Designing a minibinder against an Immunity protein 35 domain

A helical tyrosine was the landmark of this site on an Immunity protein 35 domain-containing protein from Betaproteobacteria. The starting design was an 86-residue minibinder. Each structure and outcome described here came from a model's prediction, and none from an experiment.

Target sequence: MFSTRDKVMDTISRDAAVQIATAKVHELADAAGDDFALTHEVREIEQGWVFFFNSADFVRTGDYLTALAGNGPLMVLRNGTVIMLPSVEPWEEVIAKMPSRQQAQARQNHSA

Starting binder sequence: PKTKKERFEELWEKYEPDVVKTAYEVVDYLGLEGKEEEAVEALDKKLYRILKFVSGLPDSEIDDALEYFAERGEKILLEYIEEKKQ

The two are predicted to dock like this:
């Protein structure tokens, strides 16, 4: 009988993050009366995954005139939380300003 | 409660950077040779989608919001075209 239990993870898989991002994009499209799709680009970072989306027409054709404006990327954290990122600021710079998991843990432990 | 104009001003302040970026991209994509009307039309279509996608405005207000955004964004676009001619 094993006496050591594998740590129960509070984190989701990449596939679960993709499902969450897809559902969010469909929700946004439905609210707008439009049709959006995730692109193929996914960026894994310490905090989770960054997804990109555009109009379904743009994803299919690449025609700039069908491309959305104002469609910042979305981030799915490892706990499944969705954060919409601004479109004008490079997402890498926005992420760099966020605390890392280690910094967040150290900050919590220190202030306790 | 906030007036319609006050809500449009708040939306404009929030999305002005996106409008400026979009205006520049439209001009850069279409070029300058006799395409000012086409560039304005392309910008207006993209502004419409921004407003439908992000604003949360009821459909009855979208046309008024688009007029507000287009007035400001088209000026930015036309000024950029003039600047690039030099």
């Amino acid at each position: 009988m094993f006496s050591t239990r594998d740590k129960v993870m509070d984190t989701i898989s990449r596939d679960a993050a993709v499902q969450i991002a897809t559902a969010k994009v469909h929700e946004l499209a439905d609210a707008a009366g439009d049709d959006f799709a995730l692109t193929h680009e996914v960026r894994e970072i310490e905090q989770g995954w960054v997804f990109f989306f555009n109009s379904a027409d743009f994803v299919r054709t690449g025609d700039y005139l069908t491309a959305l404006a104002g469609n910042g990327p979305l981030m799915v954290l490892r706990n499944g939380t969705v954060i919409m990122l601004p479109s004008v600021e490079p997402w890498e710079e926005v992420i760099a300003k966020m605390p890392s998991r280690q910094q967040a843990q150290a900050r919590q432990n220190h202030s306790a | 409660p906030k007036t319609k104009k006050e809500r449009f001003e708040e939306l404009w302040e929030k999305y002005e950077p996106d409008v400026v970026k979009t205006a520049y991209e439209v001009v850069d994509y279409l070029g300058l040779e006799g395409k000012e009307e086409e560039a304005v039309e392309a910008l207006d279509k993209k502004l419409y989608r921004i407003l439908k996608f992000v604003s949360g405005l009821p459909d009855s207000e979208i046309d008024d919001a688009l007029e507000y955004f287009a007035e400001r964004g088209e000026k930015i676009l036309l000024e950029y075209i003039e600047e690039k001619k030099q």

That tyrosine, target Y64, met E25, V26 and Y29 on the binder's first helix, which also reached target S87 and V88. The binder's second helix lay against the target stretch from Y64 to N71, along with target D34 and a hydrophobic patch formed by L28, F36 and F53. Both chains had a phenylalanine numbered 53. Every change was made in the binder, starting from the best design so far, called the template.

1. K46F+K52F replaced two lysines of the second helix with phenylalanine. K46 had rested against target Y64 and hydrogen-bonded to the backbone of Y64 and A67, while K52 only grazed target A32. Predicted affinity decreased sharply, and the binder could not be placed with confidence. A phenyl ring cannot donate those hydrogen bonds, a plausible cause, although the trial did not separate the changes.

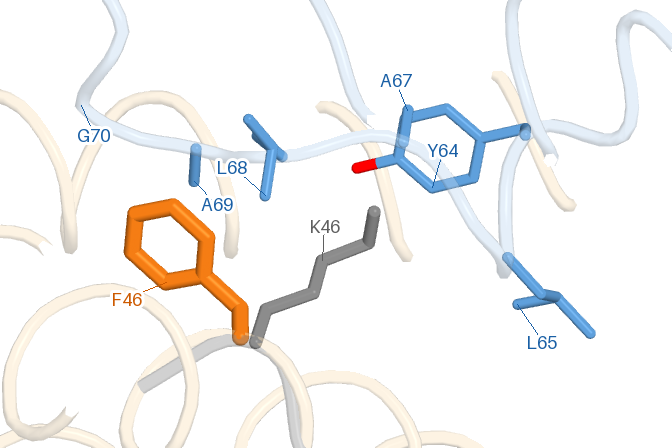
K46F overlaid on the earlier pose, with the old side chain gray, the new one orange and target residues, including Y64 and A67, blue. The close-ups each come from a single predicted structure, whose polar contacts are dashed; the text counts only contacts that most of the models share.

2. V26I added a carbon to a first-helix valine that sat against target Y64. The variant was inferior by the score, and its position on the target was uncertain. Since isoleucine is also hydrophobic and beta-branched, the space beside the tyrosine may have been too tight for it.

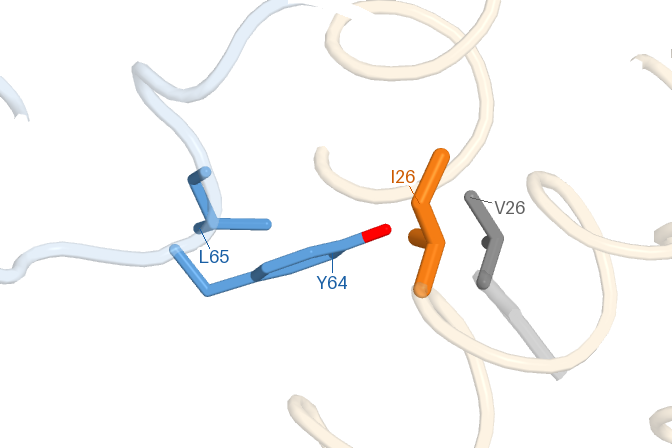
V26I beside target Y64 and L65.

3. K46Y+V54I put tyrosine in place of the lysine bonded to the backbone of target Y64 and A67, and enlarged a second-helix valine that brushed target G70. This was expected to be a much weaker binder. No reliable arrangement of the complex emerged. Tyrosine can donate a hydrogen bond, but its rigid, neutral ring was probably a poor substitute for a flexible amine, and V54I may also have contributed.

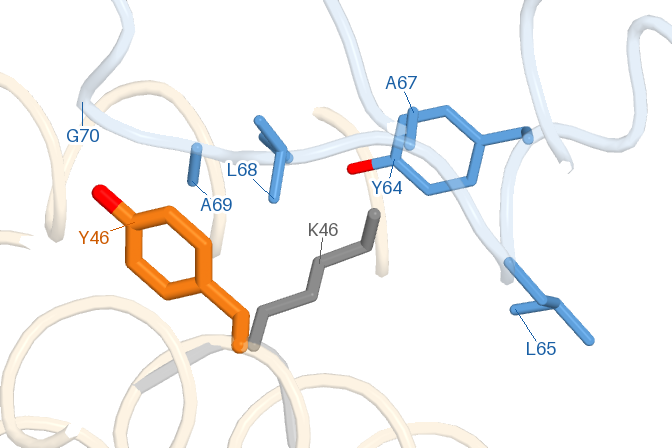
K46Y laid onto the earlier pose, near target Y64, L65 and A67 through G70.

4. K46V alone shortened the same lysine, the partner of target Y64 and A67. It was predicted to diminish binding greatly, and the starting design remained the template. The binding mode was again unresolved. With a small side chain faring badly as well, the likely problem was loss of the lysine's backbone hydrogen bonds, more than excess bulk.

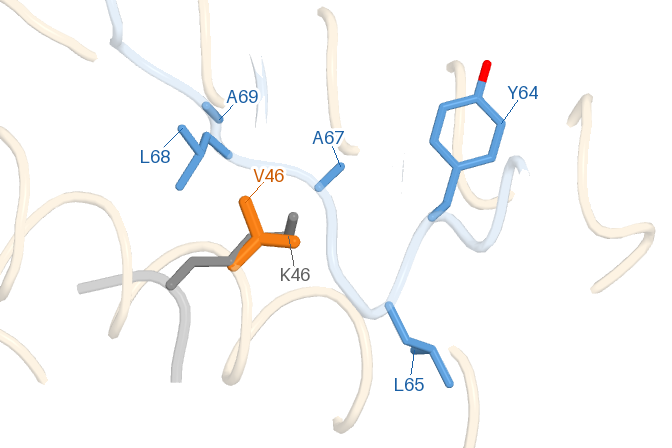
K46V with target Y64, L65 and A67 through A69.

5. V54K placed a long, charged side chain where valine had made only glancing contact with target G70. Predicted affinity increased greatly, and this variant became the template. K54 lay against G70 and hydrogen-bonded to its backbone, while binder F53 exchanged contact with target L28 for L68. Glycine leaves its backbone accessible, and lysine probably supplied the reach and the donor group needed to use it.

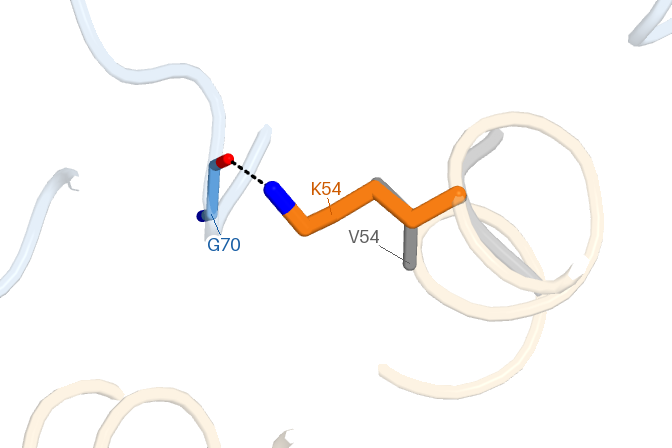
V54K next to target G70.

6. K52V substituted a short, branched residue for a lysine that, in the new template, leaned on target A32. The result was far inferior by the score. V52 still touched A32, so that contact did not explain the drop. Along the binder's first helix, however, D18 lost target G70, K21 lost its bond to the target S87 backbone, and V26 lost target Y64. Valine is less comfortable in a helix than lysine and may have altered how the whole binder sat.

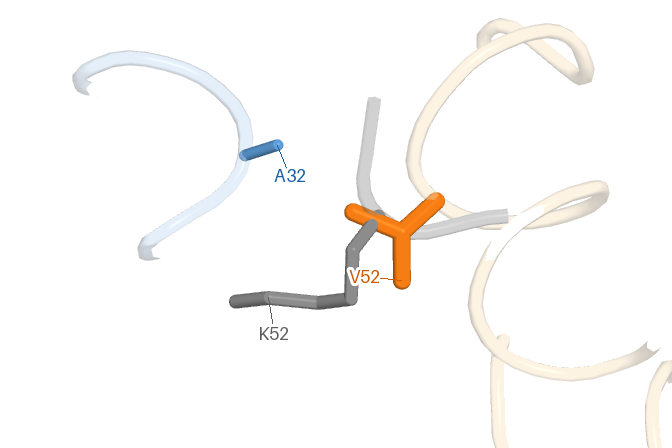
K52V next to target A32.

7. P17L+D18Y altered neighbors in the first helix. Both had touched target V88, and D18 also met target G70 and hydrogen-bonded to S87. Together they were predicted to diminish binding severely, leaving no trustworthy view of the new contacts. Loss of the aspartate's bond, added bulk or a change in helix shape without the proline could each have been responsible.

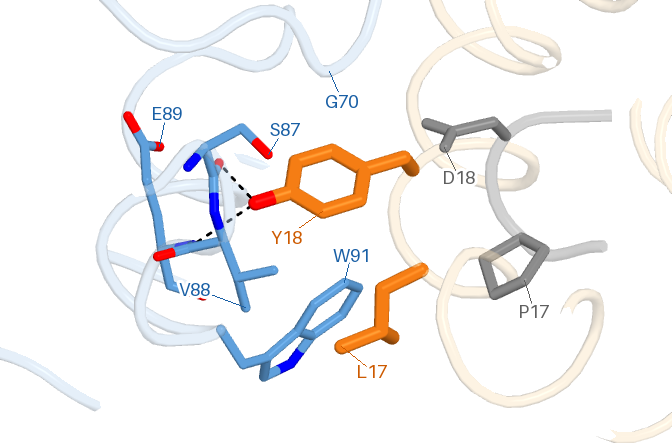
P17L+D18Y among target G70, S87, V88, E89 and W91.

8. V26D introduced a carboxylate at the valine lying against target Y64. Predicted affinity decreased steeply, and the binder found no well-defined placement. Burying a charge against an aromatic ring is generally costly. Taken with V26I, this suggested a position suited to a small, nonpolar side chain.

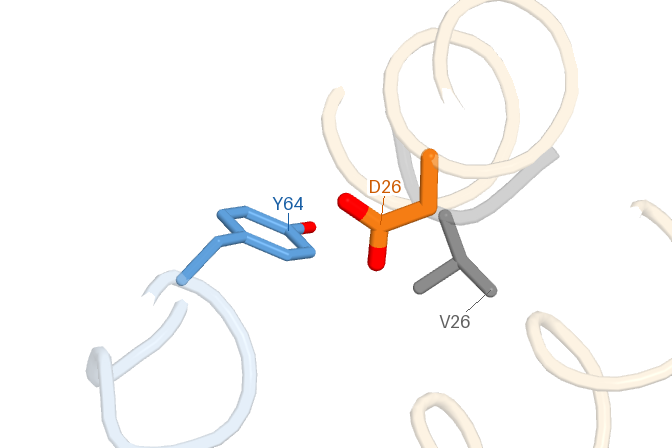
V26D superimposed on the earlier pose beside target Y64.

9. K21Y+F53Y put a tyrosine in each interface helix. K21 had bonded to the target S87 backbone and touched V88, while binder F53 nestled against target F36, L68 and N71. The variant was expected to be a far weaker binder. Y21 made no consistent contact, whereas Y53 kept target F36 and L68 and hydrogen-bonded to the backbone of A69, G70 and N71. Those new bonds apparently could not offset the loss of K21, the cost of burying a hydroxyl, or both.

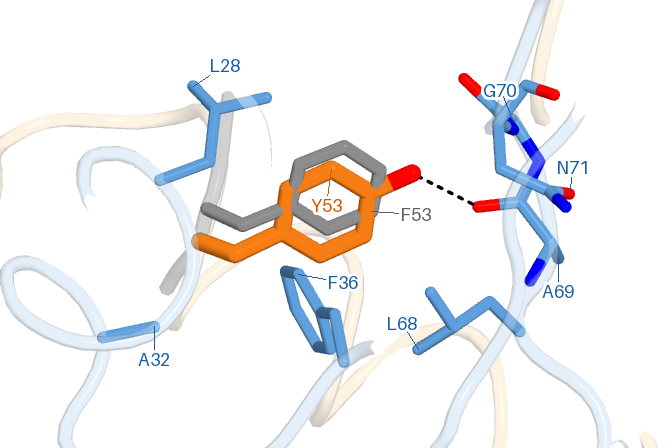
Binder F53Y with target L28, A32, F36 and L68 through N71.

10. K21V+K52V exchanged two lysines for valine, the first having engaged target S87 and V88 and the second target A32. By the score, the pair was far inferior to the template, and its docking was uncertain. V21 could not supply the lysine's hydrogen bond, but K52V had already been very costly alone, so the share due to position 21 was unknown.

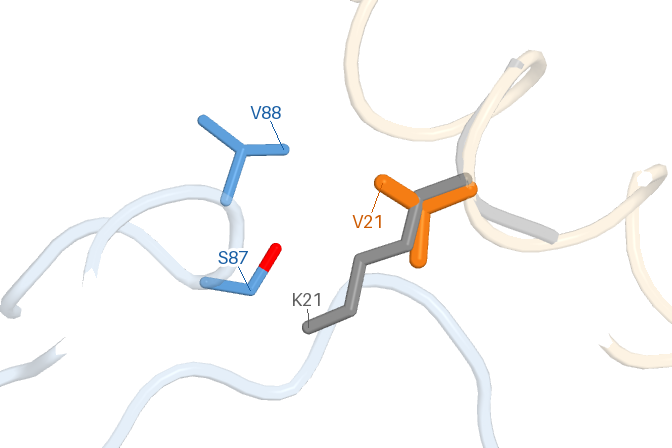
K21V overlaid on the earlier pose near target S87 and V88.

11. K21Q+Y29E changed the lysine at target S87 and V88 along with a first-helix tyrosine that covered target Y64 and L65. A large decrease in predicted affinity followed, with no dependable model of the interface. Glutamate probably suited that aromatic and aliphatic surface poorly, though removing the charge from binder position 21 may have mattered too.

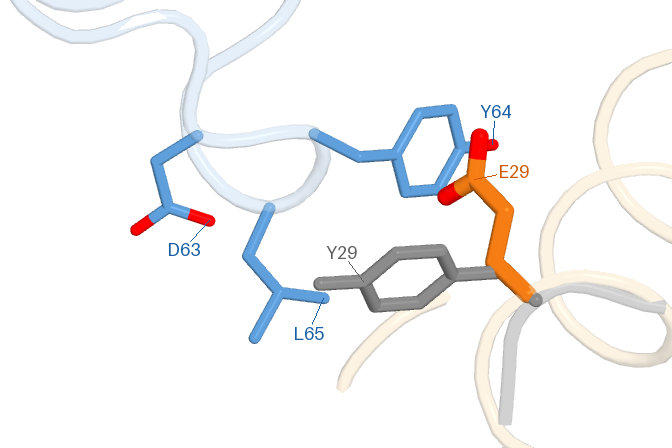
Y29E laid onto the earlier pose by target D63, Y64 and L65.

12. D18S+K54E trimmed the aspartate that met target G70, S87 and V88, and reversed the charge of the lysine bonded to the target G70 backbone. The combination was predicted to diminish binding substantially. S18 had no stable partner, while E54 touched target G70, P86 and S87 and hydrogen-bonded to the serine's backbone and side chain. Binder Y15, Y29 and L30 gained interactions with target V88, D63 and L65, respectively, as binder P17, K21 and T22 lost theirs with V88, S87 and A69. The binder seemed to have slid into a less favorable position.

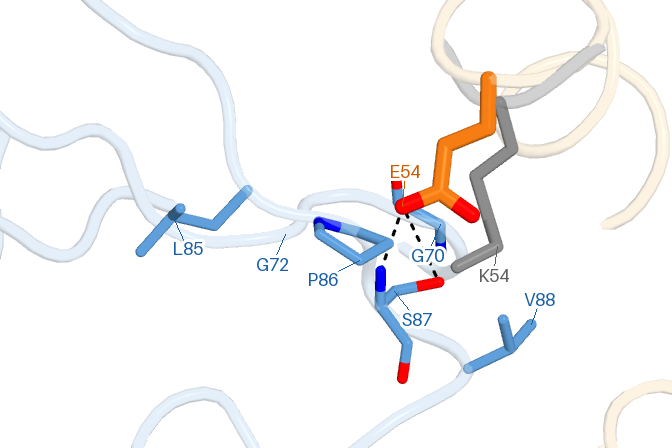
K54E with the old binder laid onto the new pose, near target G70, P86, S87 and V88.

13. R49L removed a second-helix arginine that formed a salt bridge with target D34, bonded to the T66 backbone and rested on L68. A much weaker binder was expected, and its orientation could not be established. Leucine offered hydrophobic surface but neither polar interaction, which probably accounted for part of the loss.

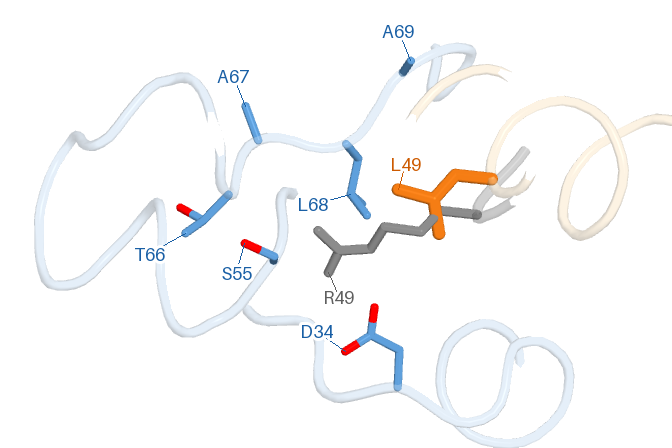
R49L with target D34, S55 and T66 through A69.

14. I50M+F53W changed second-helix residues a turn apart. I50 had contacted target A69, and binder F53 had contacted target F36, L68 and N71. The pair was predicted to boost binding and joined K54 in the template. M50 kept A69, while W53 spread across target L28, F36, F53, G70 and N71; neither it nor binder R49 now met target L68. The larger ring may have covered the hydrophobic patch better, or flexible methionine may have eased the fit, but neither change was tested alone.

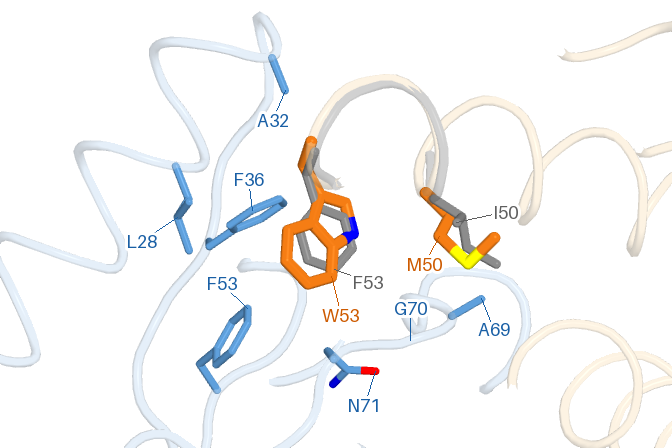
I50M+F53W against target L28, A32, F36, F53 and A69 through N71.

15. W53L put a smaller, aliphatic residue in place of the tryptophan spanning target L28, F36, F53, G70 and N71. Predicted affinity was essentially unchanged, and the template kept W53. L53 retained target F36, F53 and N71, while binder D18, R49 and M50 picked up target V88, L68 and G70, respectively. An aromatic ring thus seemed dispensable here, perhaps because small adjustments elsewhere compensated.

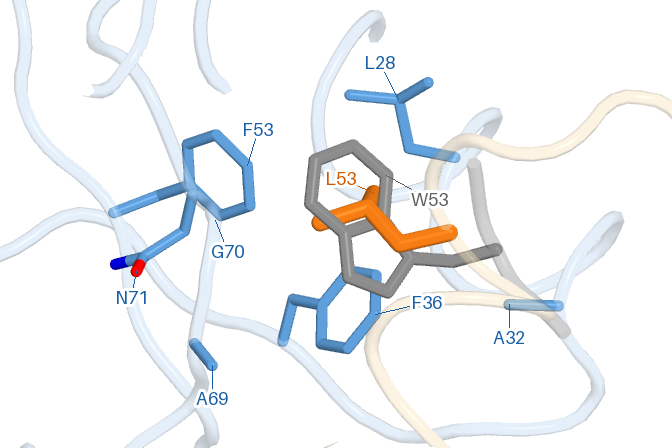
W53L facing target L28, F36, F53, G70 and N71.

16. K46R+R49V lengthened the side chain bonded to the backbone of target Y64 and A67, and shortened the one engaging target D34 and T66. The variant was inferior by the score and was not carried forward. R46 preserved the backbone bonds but leaned on A67 instead of Y64, and V49 touched target F36 in place of the arginine's polar partners. Binder W53 gained target A32, and binder V26 lost Y64. The missing salt bridge was a plausible cause, although the effects of the changes could not be separated.

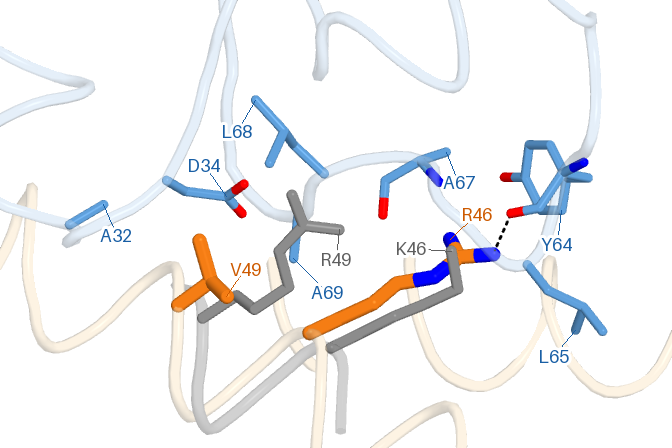
K46R+R49V with target residues including A32, D34, Y64 and A67.

The best design was the one from trial 14, carrying I50M+F53W+V54K. It was far superior to the starting design by the score, and its interface was predicted with confidence.

Final binder sequence: PKTKKERFEELWEKYEPDVVKTAYEVVDYLGLEGKEEEAVEALDKKLYRMLKWKSGLPDSEIDDALEYFAERGEKILLEYIEEKKQ

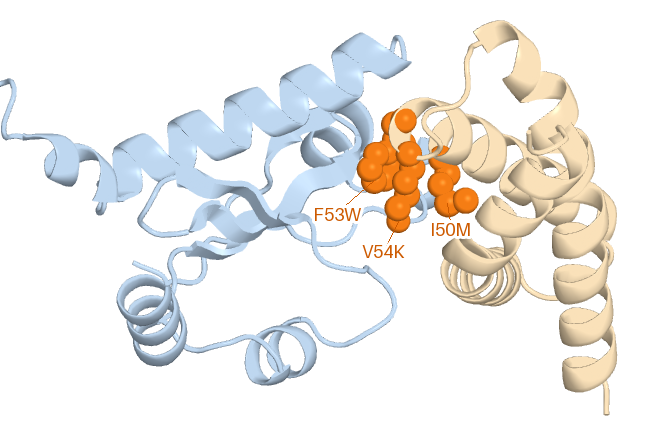
The whole final complex, with the target pale blue, the binder pale orange and the side chains of I50M+F53W+V54K as orange spheres.

The predictions favored a binder whose second helix offered long, positively charged hydrogen-bond donors to the target's backbone: K46 to Y64 and A67, K54 to G70, and R49 to T66, with a salt bridge to D34. Between these they favored hydrophobic side chains, with methionine at binder position 50 over target A69 and tryptophan or leucine at position 53 against target F36 and F53. On the binder's first helix, compact V26 and aromatic Y29 joined E25 around target Y64, while P17, D18 and K21 held the target's S87 and V88 loop, though of these only V26 was changed alone.

The changes to avoid, by the same predictions, were aromatic or short nonpolar residues at binder position 46, aliphatic ones at 49, valine at 52, and extra bulk or negative charge at 26. New hydrogen bonds were favored when they added to the existing interface, and disfavored in variants that also gave up the first helix's hold on target S87.